The target is a (2Fe-2S) ferredoxin domain-containing protein from Nitrobacteraceae.

Target sequence: MPAPHPPRADRPYMTIMPPQSSPTIARPKRPPPVLICGKCLSRIDDGKKLKQALKAELKQRAVADGGKRAKLVTTGCLGICPKRAVVTASAATLGRGEYVLMEDRKDVADAMAALMPEEEA

Starting minibinder: SDFEFQLNLNVKDPAAAEQVAEMFSVAAAGGLSREQKRQIAKQFKKELKEDAKDDEEAKRAAKFIEENWEQILKVMEEL

A model of the two together, with the target as the first chain:
């Protein structure tokens, strides 16, 4: 366990609360959810198909990794409101202070690479 | 990844504990306001309830989250 630093949301291995009793330790079965702005989706043509395409890519990644698909969580505004693109985010991109924009289905593969990088080396 | 959470909740069902940890994992990355974390938690619960229509583990997890909603939100907003 690391030294007693105050908990911050910048290290995934840090315990959120110090153990003071017999706490339950939980590990997610899925990767962190991917966030997609619902308002952005409603503004663009074929937003439903764009969301479905991203979900399909998340499923394909789960198959490749031998795990469960990350949930695709539709959220409110993420602080960026482009007129002709959909804003997405992931734990990885939020950790870098970045957001991923998609204008249409052609952007989904590149967006997946940014949202869930495959290379950990 | 290697996300672990100590839950100060009376969680007996592993599926419920896993869902709560999954919800927390994106908030723990940083870069979200308290209000954004609250909205993400609300939407996560809504999506879990949709899964619960044909998944018994999701149903139990959704019930746990509903029963402990204020505690879960409090932790979520502080991540």
């Amino acid at each position: 366990m690391p030294a007693p630093h105050p908990p911050r949301a910048d290290r995934p291995y840090m315990t959120i609360m110090p153990p003071q009793s017999s706490p339950t330790i939980a590990r997610p079965k899925r990767p962190p959810p991917v966030l997609i702005c619902g308002k952005c989706l409603s503004r663009i043509d074929d937003g439903k198909k764009l969301k479905q395409a991203l979900k399909a890519e998340l499923k394909q990644r789960a198959v490749a990794d031998g795990g469960k698909r990350a949930k695709l969580v539709t959220t409110g505004c993420l602080g960026i409101c482009p007129k002709r693109a959909v804003v997405t985010a992931s734990a990885a991109t939020l950790g870098r202070g970045e957001y991923v924009l998609m204008e249409d289905r052609k952007d989904v593969a590149d967006a997946m690479a940014a949202l869930m990088p495959e290379e950990e080396a | 990844s290697d996300f672990e959470f100590q839950l100060n909740l009376n969680v007996k069902d592993p599926a419920a504990a896993e869902q709560v940890a999954e919800m927390f994992s994106v908030a723990a990355a940083g870069g979200l306001s308290r209000e954004q974390k609250r909205q993400i938690a609300k939407q996560f619960k809504k999506e879990l309830k949709e899964d619960a229509k044909d998944d018994e583990e999701a149903k139990r997890a959704a019930k746990f989250i509903e029963e402990n909603w204020e505690q879960i939100l409090k932790v979520m907003e502080e991540l």

Nothing here is measured: all structures and effects on binding are computed predictions.

## Mutant Q39D

In the starting design, the first parent, Gln39 of helix 2 makes no steady contact with the target. Its replacement by aspartate is strongly favored by the calculation. Asp39 hydrogen-bonds to the backbone of target Gly76, and binder Gln6 gains a backbone hydrogen bond with target Ile16. The short carboxylate side chain probably suits the exposed backbone of the target loop. This mutant becomes the parent.

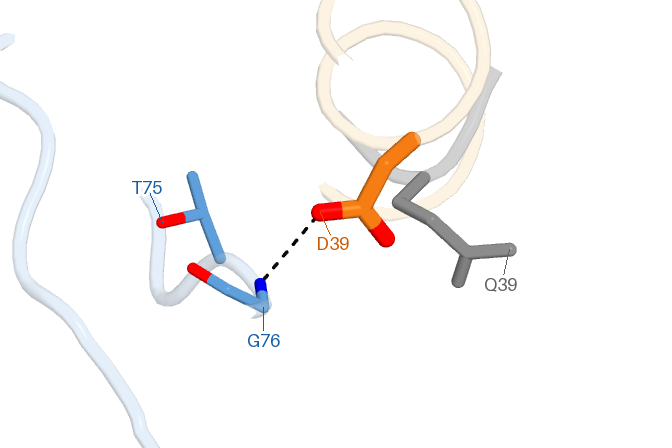
Q39D beside target Thr75 and Gly76, with the old side chain in gray, the new one in orange and target residues in blue. Each close-up shows one of several predicted models, with close polar atoms joined by dashes; some don't hold up in repeat predictions, and the text doesn't count them.

## Mutant L48W

Binder Leu48, also in helix 2, has no lasting partner on the target. With tryptophan here, predicted binding is reduced. Trp48 lies against target Arg30 and Lys71, but the binder shifts, and its Phe3, Phe5 and Gln6 lose contacts. Making room for the indole may pull the N-terminal segment out of place. Leu48 stays.

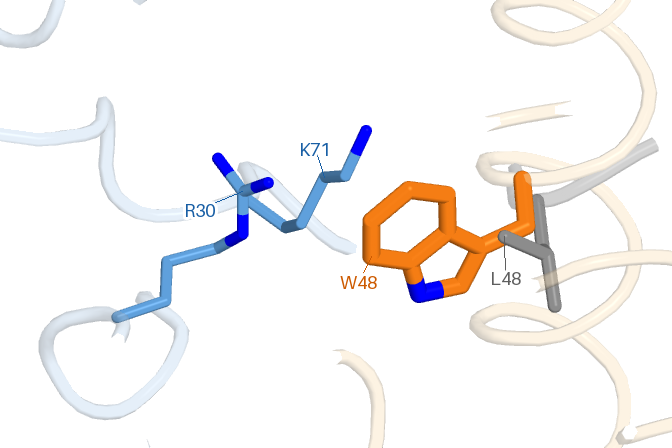
L48W with target Arg30 and Lys71.

## Mutant F3Y/L7V

Phe3, in the binder's N-terminal loop, rests on target Pro12. Leu7, in its strand, pairs with the backbone of target Thr24 and touches Thr24 and Ala26. Computed binding goes down sharply in the double mutant, which is dropped. The binder moves, Tyr3 finds no steady partner, and Val7 only grazes target Met17. Backbone bonds to target Thr24 and Ala26 disappear, suggesting disrupted strand pairing, though neither mutation can be singled out.

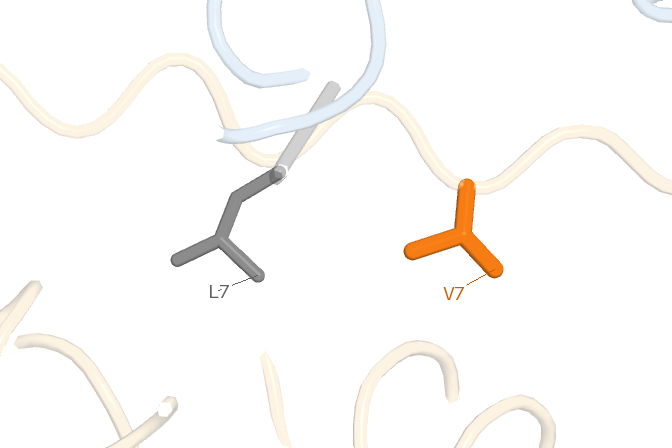
L7V, with the old binder laid onto the new pose and no target residue near enough to draw.

## Mutant N8M/A29M

Binder loop residue Asn8 hydrogen-bonds with target Ile16 and Ser21 and nestles against Ile16, Met17, Pro18 and Pro23. Ala29, in binder helix 1, touches target Ala91. The two methionines are predicted to be highly deleterious and are not kept. In a shifted pose, Met8 retains only target Pro23, while Met29 reaches Pro32 as well as Ala91. Loss of the polar network around position 8 is a plausible cause.

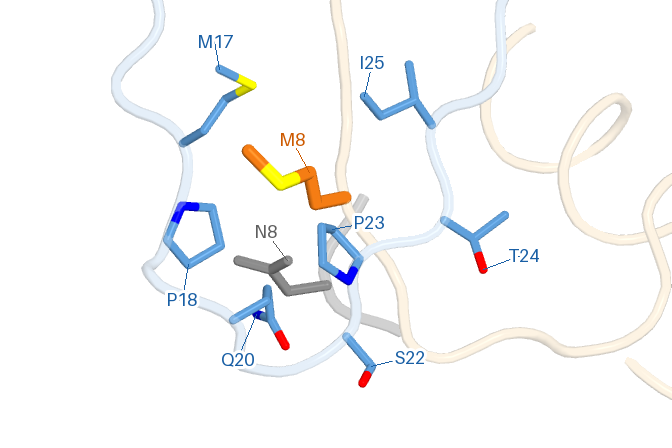
N8M among target residues including Met17, Pro18 and Pro23.

## Mutant F3P

Binder Phe3, which contacts target Pro12, is changed to proline. The calculation disfavors this mutant, so the parent stands. Pro3 has no stable contact, the pose changes, and binder Phe5 loses its backbone bond to target Ala26. Proline may restrict the chain as it enters the strand.

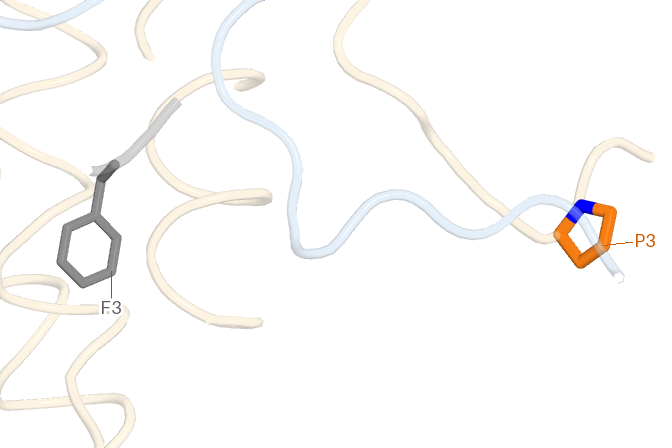
F3P, with the old binder superimposed on the new pose and no target residue within drawing distance.

## Mutant G30V

Gly30, in the loop after binder helix 1, only brushes target Leu94. Valine greatly reduces predicted binding and is discarded. The complex cannot be modelled with confidence, so there are no new contacts to interpret. The turn may need glycine's backbone freedom, or may lack room for a side chain.

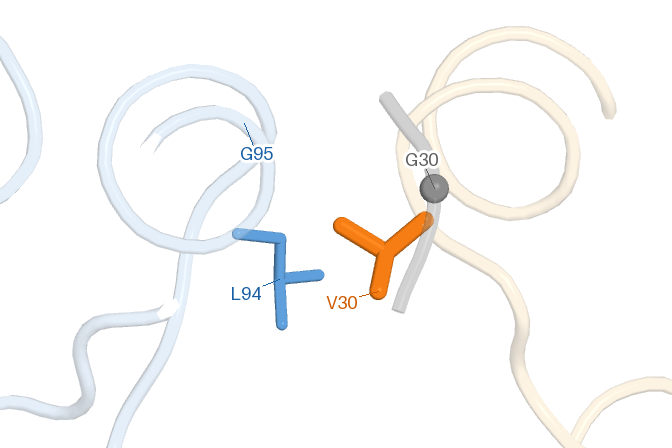
G30V near target Leu94 and Gly95.

## Mutant E4L/G30M

Binder Glu4, just before the strand, forms salt bridges with target Arg11 and Arg27, while Gly30 lies at the edge of target Leu94. The pair of mutations is strongly disfavored by the calculation, and neither is retained. Again no reliable pose emerges. Leucine cannot form the salt bridges, but G30V suggests that losing the glycine could be enough.

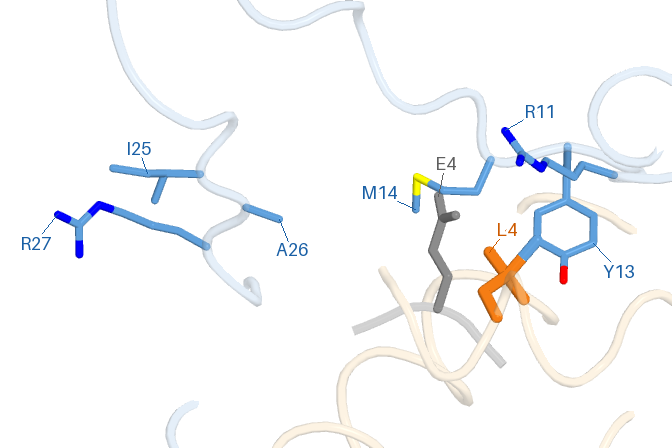
E4L with nearby target residues, including Arg11, Ile25 and Arg27.

## Mutant N8I

Binder Asn8, hydrogen-bonded to target Ile16 and Ser21, is now mutated alone. Computed binding falls steeply, and asparagine stays. Ile8 makes only glancing contact with target Thr15, Ile16, Pro23 and Ile25, and binder Phe5 loses its backbone bond to target Ala26. As with methionine, a hydrophobic side chain seems unable to maintain the local hydrogen bonding.

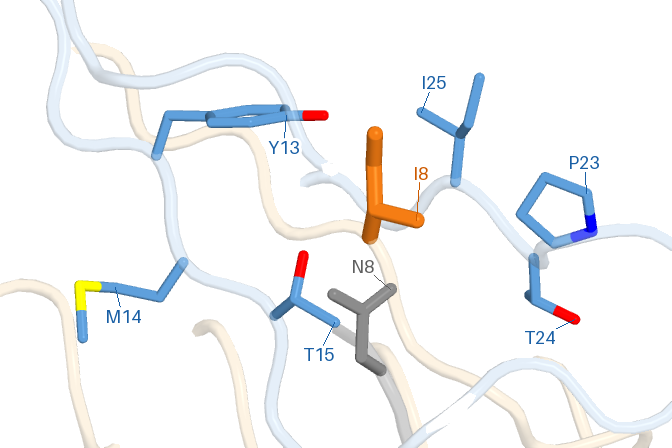
N8I, with the old binder laid onto the new pose, near target residues including Thr15, Pro23 and Ile25.

## Mutant E18Y/E22P

In binder helix 1, Glu18 lies against target Lys29 and Glu22 against target Arg30. Predicted binding is much reduced when both are replaced, so the glutamates remain. The binder repositions, with Tyr18 on target Ile16 and Ala26, and Pro22 on target Pro28, Arg30 and Pro31. Proline may distort the helix, and removing two acids probably weakens attraction to this basic stretch; the effects cannot be separated.

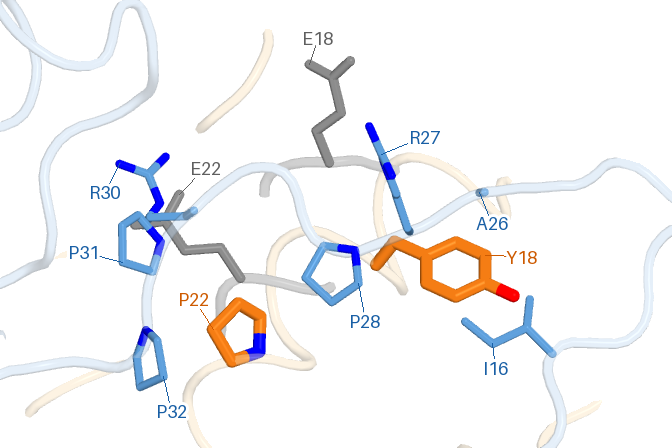
E22P and E18Y with target residues including Ile16, Ala26, Pro28, Arg30 and Pro31.

## Mutant N10P

Asn10, in the loop after the binder's strand, has no persistent target contact. Proline here is predicted to be beneficial and is carried forward. Pro10 has no steady partner either, and neighboring residues lose some packing, so contacts do not explain the gain. A stiffer loop is one possibility.

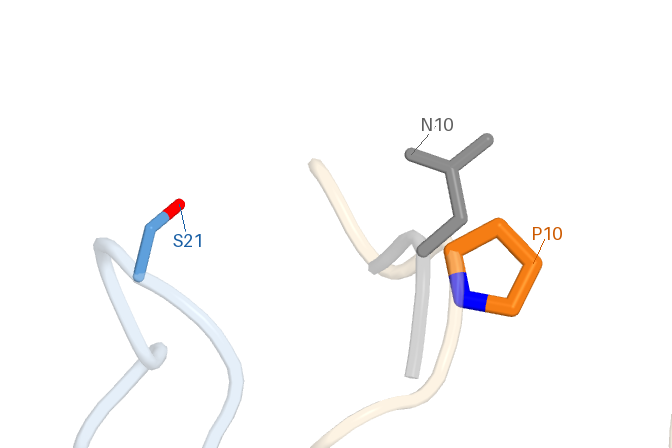
N10P near target Ser21.

## Mutant S25T

Ser25 of binder helix 1 sits against target Pro32. Threonine is strongly disfavored by the calculation, and serine is kept. Thr25 still touches Pro32; binder Glu22 loses target Lys71, while the N-terminal region gains contacts. These changes hardly account for so large an effect. The β-branched side chain may fit poorly where the helix approaches the target.

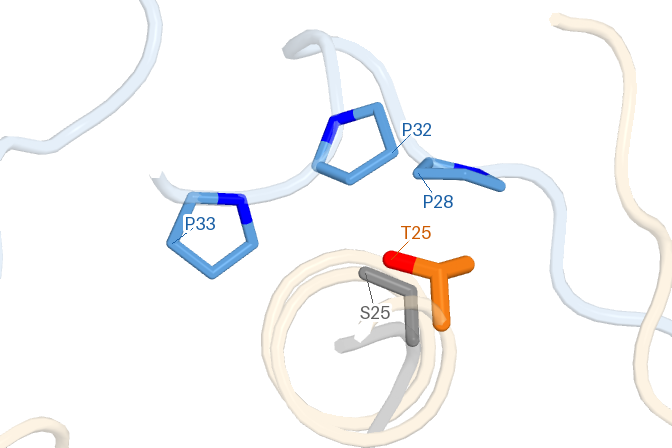
S25T facing target Pro28, Pro32 and Pro33.

## Mutant F5I/I40V

Phe5 of the binder's strand touches target Met14 and pairs with the backbone of Ala26; Ile40 of binder helix 2 contacts target Leu35. Computed binding goes up, and both mutations enter the parent. Ile5 keeps the backbone bond without the Met14 contact, and Val40 stays on Leu35. Binder Leu32 and Gln43 gain contacts with target Leu35 and Val73, respectively. Smaller side chains may allow closer seating, though either mutation could be responsible.

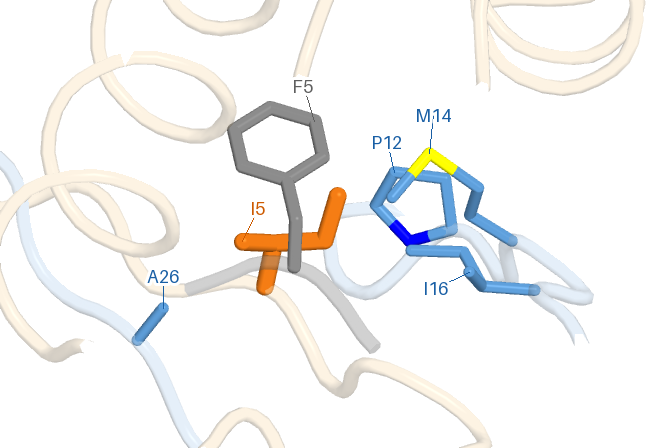
F5I with target Pro12, Met14, Ile16 and Ala26.

## Mutant Q19H/Q43G

Gln19 of binder helix 1 skims target Arg30 and Lys71, and Gln43 of helix 2 leans on target Val73 and Thr74. Predicted binding is improved, making this the new parent. His19 and Gly43 scarcely reach the target, but binder Phe44 gains target Val73 and binder Glu22 regains Lys71. Binder Asp39 now rests against target Gly76 without its hydrogen bond. Removing the side chain at 43 may let the helix settle, although the two mutations are not tested separately.

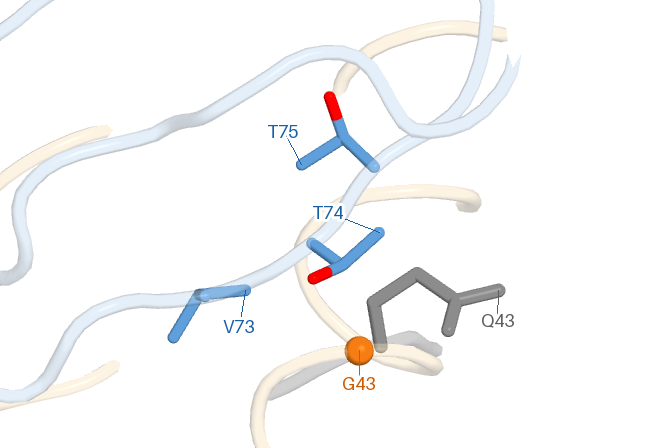
Q43G opposite target Val73, Thr74 and Thr75.

## Mutant F3L/V75A

In this parent, Phe3 touches target Pro28, and Val75 of binder helix 3 has no regular target contact. The double mutation is predicted to be neutral and is not adopted. Leu3 lightly touches target Ala26, Arg27, Pro28 and Pro32, while Ala75 remains unengaged. An aromatic ring at position 3 appears dispensable in this setting.

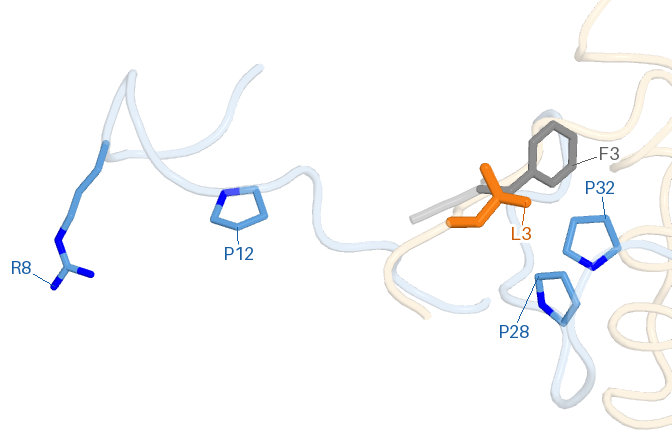
F3L with target Arg8, Pro12, Pro28 and Pro32.

## Mutant A17E

Ala17 of binder helix 1 makes marginal contact with target Thr24 and Ala26. With glutamate, predicted binding is essentially unchanged, and the parent stands. Glu17 is equally peripheral and forms no salt bridge, which may be why its charge adds nothing.

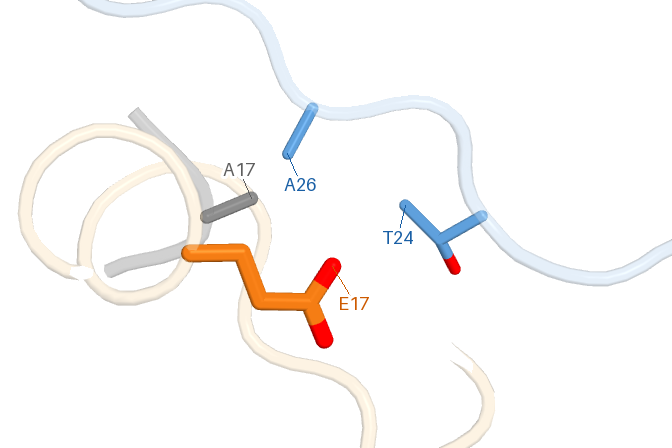
A17E near target Thr24 and Ala26.

## Mutant V40Y/E47V

In binder helix 2, Val40 contacts target Leu35 and Thr75, while Glu47 forms a salt bridge with target Lys55 and touches Lys71. Computed binding stays about level, and neither mutation is kept. Tyr40 spreads over target Pro33, Leu35 and Val73 and makes a backbone hydrogen bond with Thr75; Val47 meets target Lys71 and Val73. Added packing may offset the lost salt bridge.

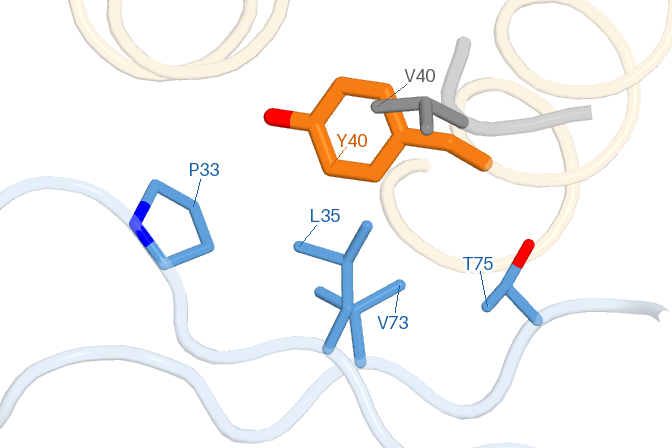
V40Y with target Pro33, Leu35, Val73 and Thr75.

## Mutant A29M

Binder Ala29, which rests on target Ala91, is mutated alone. The change is predicted to be neutral, so alanine stays. Met29 keeps the same partner, apparently with room to spare. This points to N8M as the source of the earlier double mutant's loss, although the parent has since changed.

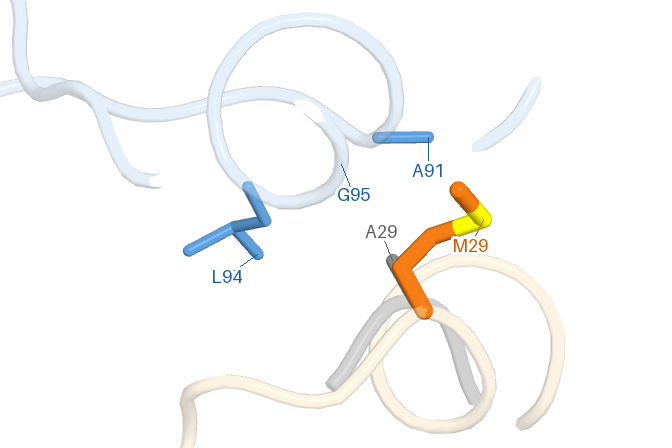
A29M beside target Ala91, Leu94 and Gly95.

## What the predictions favor

The best design carries F5I, N10P, Q19H, Q39D, I40V and Q43G. Its predicted binding is greatly improved over the start, and its interface is modelled with confidence.

Final sequence: SDFEIQLNLPVKDPAAAEHVAEMFSVAAAGGLSREQKRDVAKGFKKELKEDAKDDEEAKRAAKFIEENWEQILKVMEEL

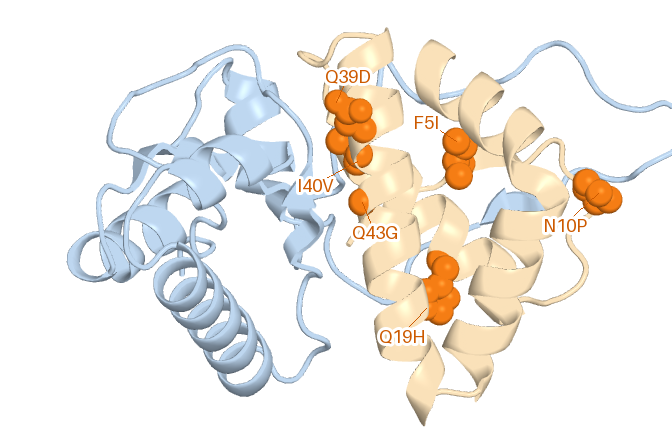
The final complex, with the target in pale blue, the binder in pale orange and side chains that differ from the start as orange spheres.

The predictions favor a binder strand whose positions 5 and 7, here isoleucine and leucine, pair with the backbone of target Ala26 and Thr24. Many disfavored mutants lose part of this pairing. The following loop does best with Pro10 and Asn8, although neither is a steady contact in the final model.

The helices supply hydrophobic side chains: binder Val26, Val40 and Phe44 together cover target Pro33, Leu35 and Val73. Around them, binder Glu4, Glu18, Glu22, Glu47 and Asp51 meet the target's arginines and lysines. Aspartate at binder position 39, beside target Gly76, gives the largest predicted gain, and small residues appear to suit positions 25 and 30.

The calculation disfavors hydrophobic replacements for binder Asn8, side chains at Gly30, threonine at 25, tryptophan at 48, and proline at 3 or, less certainly, 22. Extra contacts from a larger side chain do not by themselves improve predicted binding, especially when the binder must shift to make them.